# Side-chain changes in a minibinder against a DUF7768 protein

The target was a bacterial DUF7768 domain-containing protein.

Target sequence: MIVYIAAPYSRGDVAQNVHNVIKVANAIIERGHTPYIPHLTHFWHLITPKPYEFWLDYDLKFLPKCDCLLRTLGASSGGDVEVEGARKLGIPVYYKIKDIPG

Starting binder: PTKEEWKEVFRKEFVALFRRLKAERDEGKRERLIARGVDTWDEAAREVGSTDAFGVQQAAAREAGADKDFEEVSQAIAFS

In silico complex, binder last:
Amino acid sequence: MIVYIAAPYSRGDVAQNVHNVIKVANAIIERGHTPYIPHLTHFWHLITPKPYEFWLDYDLKFLPKCDCLLRTLGASSGGDVEVEGARKLGIPVYYKIKDIPG
Amino acid sequence: PTKEEWKEVFRKEFVALFRRLKAERDEGKRERLIARGVDTWDEAAREVGSTDAFGVQQAAAREAGADKDFEEVSQAIAFS
């Protein structure tokens, strides 16, 4: 399955968040799925910075292309927006990697 | 109990958990508290559903001022 990782872009501990999301993404790969990692835009941002809303909109354009969403990390508003977007699209939301079908 | 009564039970459990985690500096004790958080989430997900369990956990962490500890427990849930 193509799995959207809903881990919001945070201004706080961005390096730690990217580190943690990459660990999640690798575990998804090891189960035979394909992760979409919105946090990789962080490295793009370091080179050509854009407003937070730009990155959120950018990533949300990929959400309809995914088969499911994994919600992990972050109390930030970005993750909540992505979960609401998945709900409206009828895309399944999971909270554990092992619960992803297939 | 009703779904709302279950949410209140789990909110109280998560608030207590996050307050302890926020105060705890010993790595071994923190690991056991994180593992307890995973168990509590599993219980909550069975009674109120995963989306509501996550919301209750998230709100409890905000109430306890424990957003960092929320991240650690949420990561542990994802890998459990």

All structures and outcomes here come from computation, so the verdicts reflect predicted interface scores, not measured affinities.

## Trial 1: S80N

S80N scored below the starting design, which remained the incumbent. The binder's C-terminal Ser80 had hydrogen-bonded to target Lys96, whereas asparagine only grazed Lys96 and Lys98. The short hydroxyl side chain probably suited that bond better.

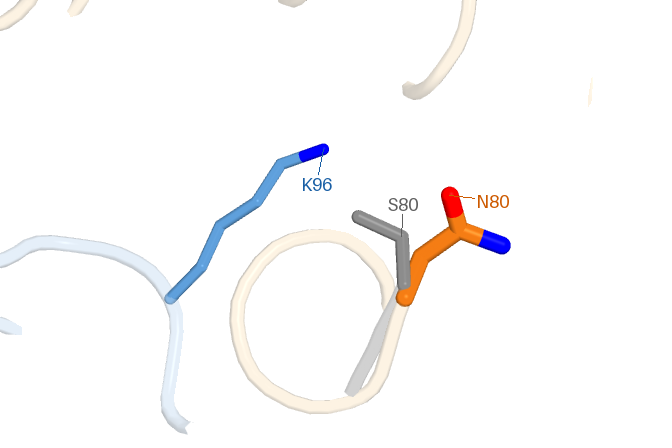
S80N beside target Lys96, with the old side chain in gray, the new one in orange and target residues in blue. In every panel, a dashed line is a polar contact in that particular model; only those that persist from model to model count as bonds in the text.

## Trial 2: F79M

F79M scored level with the incumbent and was not kept. Binder Phe79 had rested against target Lys23, Val24, Ala27 and Ile97. Methionine retained only Val24 and Ala27, suggesting that the ring's broader coverage added little.

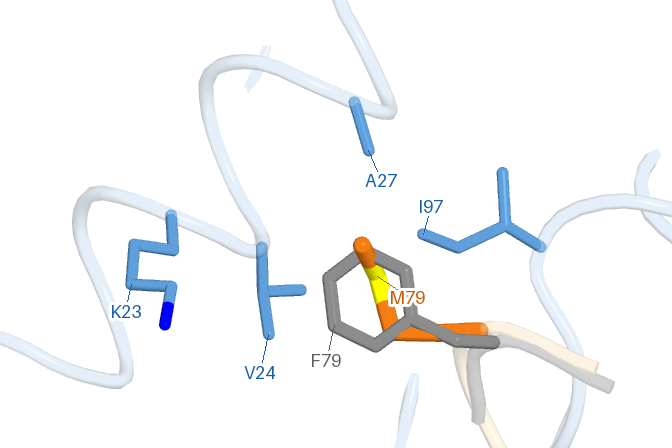
F79M with target Lys23, Val24, Ala27 and Ile97.

## Trial 3: T51V/S80E

The pair T51V/S80E was inferior by the score. Valine, lacking the hydroxyl of binder Thr51, lost the hydrogen bond to target Tyr95. Binder Glu80 replaced serine's hydrogen bond to target Lys96 with packing and a salt bridge. Either change, or both, could have caused the decline.

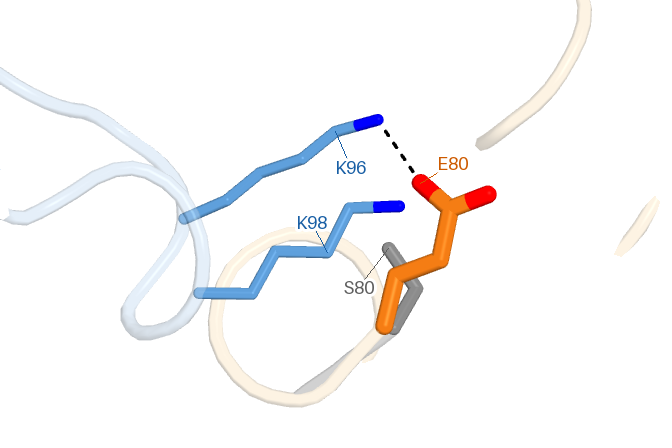
S80E with target Lys96 and Lys98.

## Trial 4: A78L

A78L left the score essentially unchanged, and alanine stayed. Leucine preserved the main-chain hydrogen bond to target Ile97 and added packing against Leu70, Thr72 and Ile97. Losses nearby may have offset this: binder Gln75 let go of target Asn20's backbone and Leu73, and binder Phe79 left Ala27.

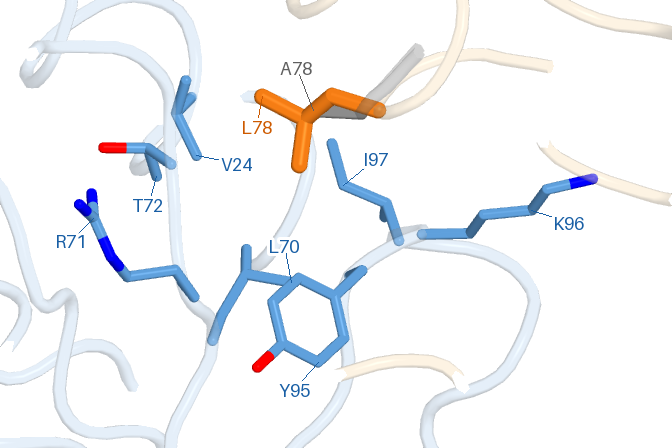
A78L among target Val24, Leu70, Thr72 and Ile97.

## Trial 5: S50I

With S50I, the design was predicted to bind worse. Both serine and isoleucine lay against target Tyr95, so the extra bulk found no new partner. Binder Glu71 lost contact with target Gly74, but the contacts offered no clear explanation.

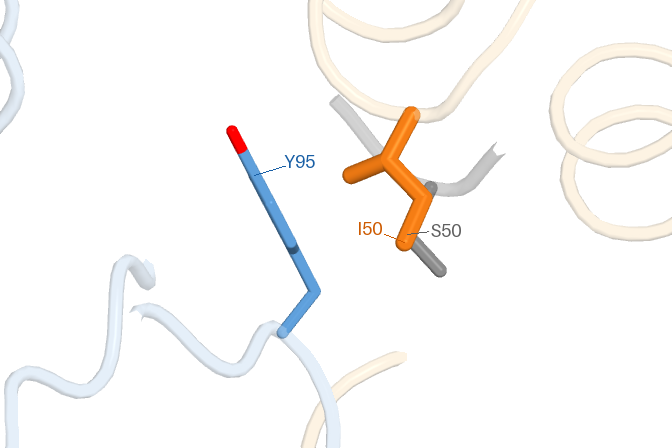
S50I beside target Tyr95.

## Trial 6: F70T

F70T scored below the incumbent. Binder Phe70 had covered target Gly74 and Ala75, while the smaller threonine merely skimmed Leu73 and Gly74. Other binder residues met target Leu73, but hydrogen bonds to Tyr95 and the Ala75 backbone disappeared. A broad ring probably fits this loop because glycine and alanine leave its backbone accessible.

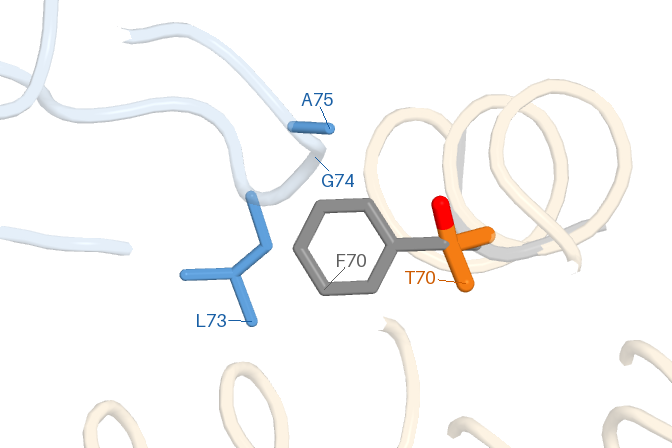
F70T with target Leu73, Gly74 and Ala75.

## Trial 7: F54W

F54W was far superior by the score and became the incumbent. In the binder's third helix, tryptophan kept phenylalanine's packing against target Arg71 and Tyr95 and also reached Thr72. Binder Gln58 gained a hydrogen bond to target Arg71, and binder Ser74 gained one to the Gly74 backbone, although bonds to the target's Ala75 and Asn20 backbones were lost. The larger ring plausibly filled the site better and settled its neighbors into more favorable positions.

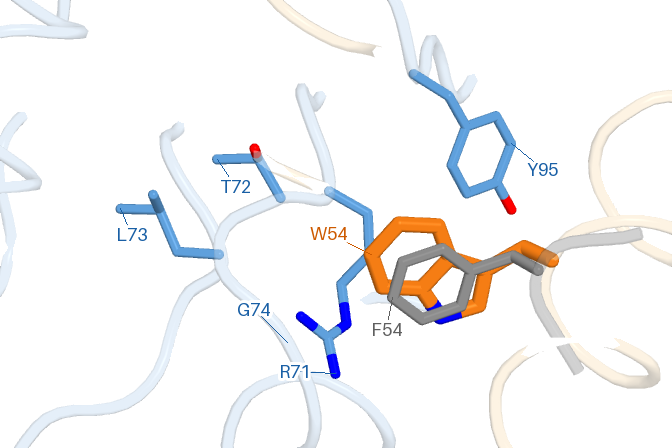
F54W with target Arg71, Thr72, Leu73, Gly74 and Tyr95.

## Trial 8: D67Y

D67Y was inferior by the score to the new incumbent. Binder Asp67 had formed a salt bridge with target Arg11, which neutral tyrosine exchanged for packing on Ala75. The hydrogen bonds gained with Trp54 also reverted to the earlier set. The charge pair may have helped hold the more favorable arrangement.

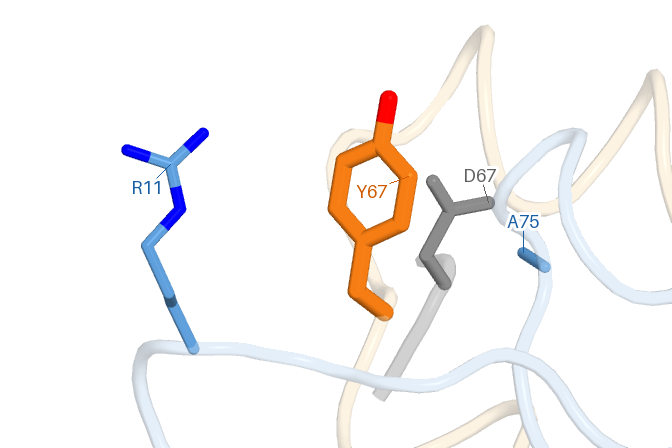
D67Y with target Arg11 and Ala75.

## Trial 9: Q58E/F79L

Together, Q58E/F79L scored about the same as the incumbent, and neither was kept. Binder Gln58 had hydrogen-bonded to target Arg71 and Asp80. Glutamate lost those bonds, stayed against Ala75 and brought a like charge near Asp80. Binder Leu79 left target Val24 and only brushed Ala27 and Ile97. These apparent losses did not explain the steady score.

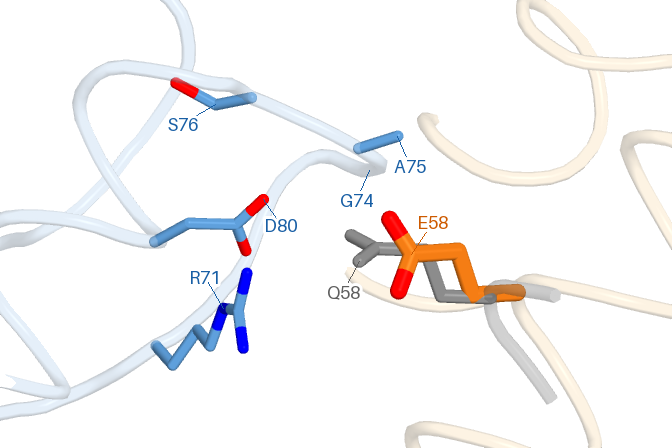
Q58E with target Arg71, Ala75 and Asp80.

## Trial 10: F79Y

F79Y made no appreciable difference to the score, so phenylalanine stayed. Tyrosine remained against target Ala27 and Ile97 but no longer met Val24. As with methionine, the exact coverage of this nonpolar patch seemed to matter little.

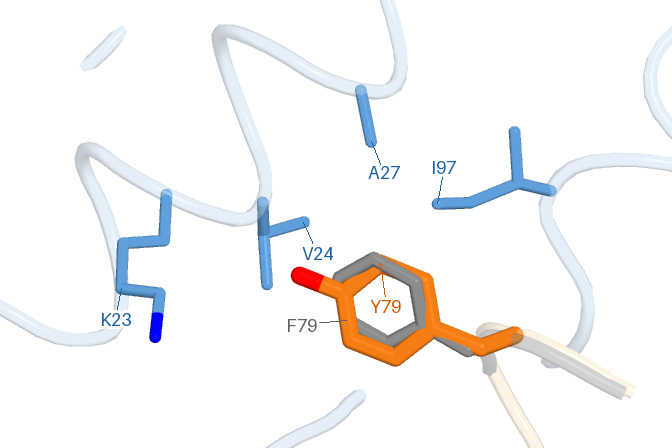
F79Y with target Lys23, Val24, Ala27 and Ile97.

## Trial 11: S74Q

The S74Q variant was predicted to bind far worse. Binder Ser74, in the fourth helix, had made a main-chain hydrogen bond with target Thr72 and bonded to the backbones of Leu73 and Gly74. Glutamine only leaned on Leu73. The binder's Gln58 hydrogen bonds and Asp67 salt bridge also vanished. A longer side chain probably kept the helix from nestling against this loop.

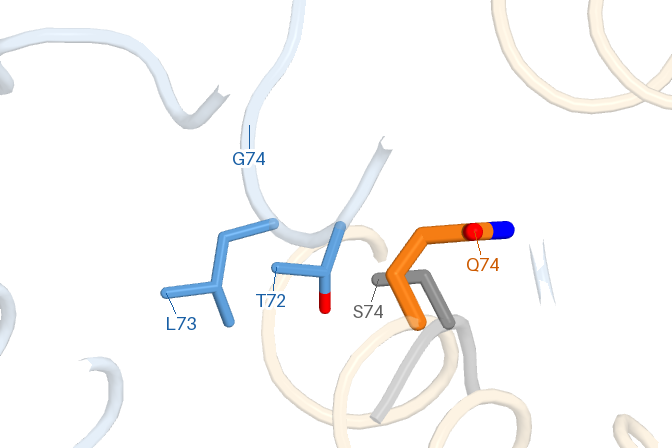
S74Q with target Thr72, Leu73 and Gly74.

## Trial 12: F70H/S74L

F70H/S74L scored far below the incumbent. Binder His70 made only glancing contact with target Gly74 and Ala75, and binder Leu74 packed against target Leu73 and Gly74 without serine's hydrogen bonds. The blame could not be divided, though the result agreed with the earlier single changes at both positions.

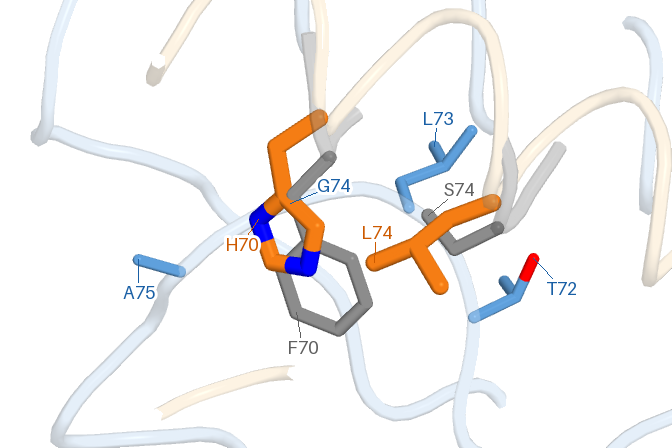
F70H/S74L with target Thr72, Leu73, Gly74 and Ala75.

## Trial 13: Q58P

Q58P was far inferior by the score. Binder Gln58 had engaged target Arg71, Ala75 and Asp80, but the proline variant could not be placed reliably on the target. Since the design carrying Glu58 had tolerated losing the hydrogen bonds, the likelier cause was distortion of the third helix by proline, which lacks a backbone NH.

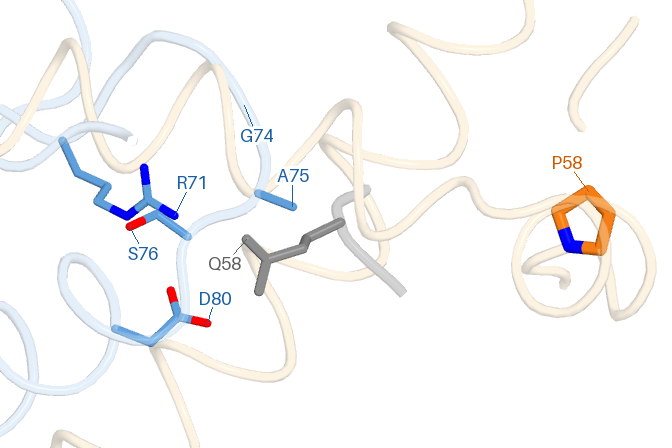
Q58P overlaid on the incumbent's pose, with target Arg71, Ala75 and Asp80.

## Trial 14: E71N

E71N roughly matched the incumbent's score and was set aside. Binder Glu71 had rested on target Leu73, while asparagine lightly touched Leu73, Gly74 and Ala75. Binder Ser74 traded its bond with target Thr72 for packing on Leu73. Glutamate's charge seemed dispensable here.

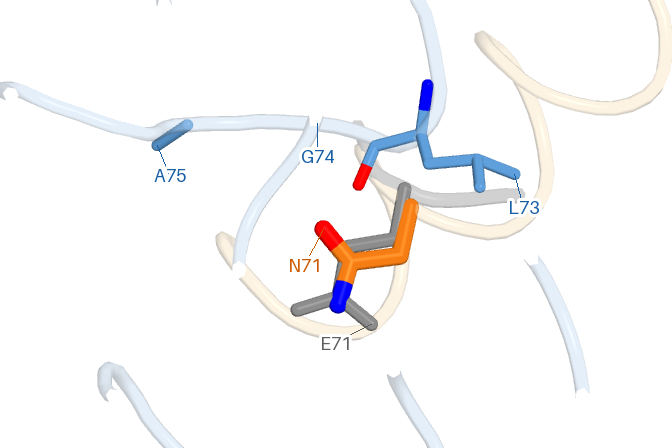
E71N with target Leu73, Gly74 and Ala75.

## Trial 15: D42I

Predicted binding was far worse with D42I. Asp42, in the binder's second helix, had formed a salt bridge with target Lys96, which isoleucine cannot do. The charge pair was probably an anchor, although the variant's placement was too uncertain to show what went wrong.

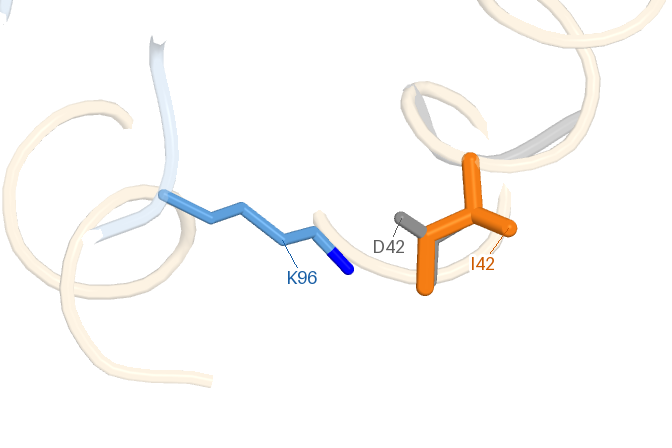
D42I overlaid on the incumbent's pose, with target Lys96.

## Trial 16: T51Y

T51Y scored above the incumbent and replaced it. Binder Thr51 had hydrogen-bonded to target Tyr95. Tyrosine instead reached a target helix, packing against Val83, Glu84 and Arg87 and hydrogen-bonding to Glu84. A long ring with a polar tip likely suited this mixed surface well enough to outweigh the lost bond.

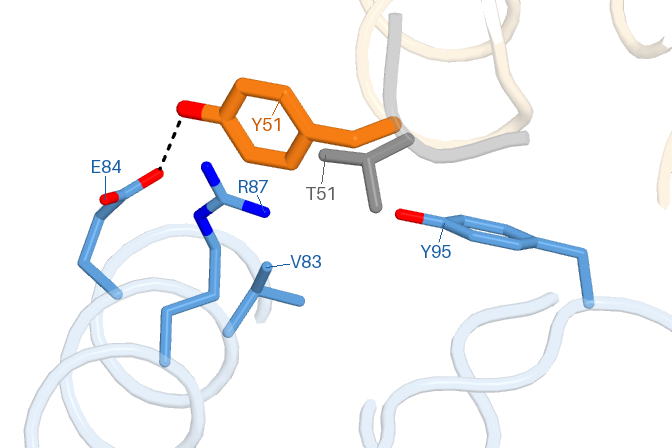
T51Y with target Val83, Glu84, Arg87 and Tyr95.

## Trial 17: E71R/Q75E

E71R/Q75E was superior by the score, and both changes were carried forward. The binder's new Arg71 hydrogen-bonded to the backbone of target Arg11, despite the nearby like charge. Binder Glu75 formed a salt bridge with target Lys23, which neutral glutamine could not. Both positions stayed against target Leu73. The added polar contacts plausibly helped, but neither change was tested alone.

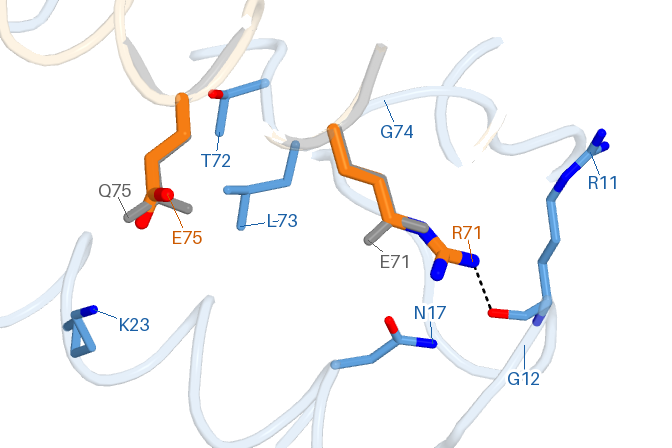
E71R/Q75E with target Arg11, Lys23 and Leu73.

## The resulting design

The best design carried T51Y/F54W/E71R/Q75E. It scored far above the start, and its interface was predicted with confidence.

Final binder: PTKEEWKEVFRKEFVALFRRLKAERDEGKRERLIARGVDTWDEAAREVGSYDAWGVQQAAAREAGADKDFREVSEAIAFS

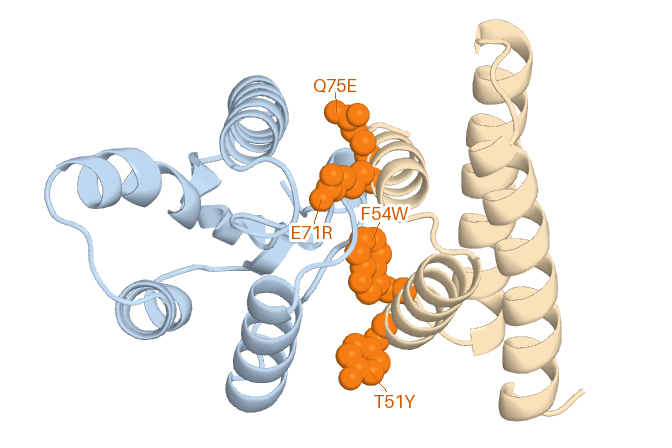
The final complex, with the target in pale blue, the binder in pale orange and side chains that differ from the start as orange spheres.

## What this target wants from a binder

The predictions favored large aromatic side chains at three binder positions: Trp54 against target Arg71, Thr72 and Tyr95; Tyr51 against target Val83, Glu84 and Arg87; and Phe70 over target Gly74 and Ala75. They also favored a small hydroxyl at binder position 74, bonding to the backbone of the target's Thr72–Gly74 loop.

Acidic binder residues were preferred opposite the target's basic ones, with Asp42 facing Lys96 and Asp67 facing Arg11. Binder Glu75, facing target Lys23, was favored in combination with binder Arg71. Serine remained the best choice tried at binder positions 50 and 80, while 78 and 79 tolerated other largely nonpolar residues without gain.

The predictions argued against bulk at binder position 74, a smaller residue at 70, loss of the acid at 42 or 67, and proline at 58 within the third helix.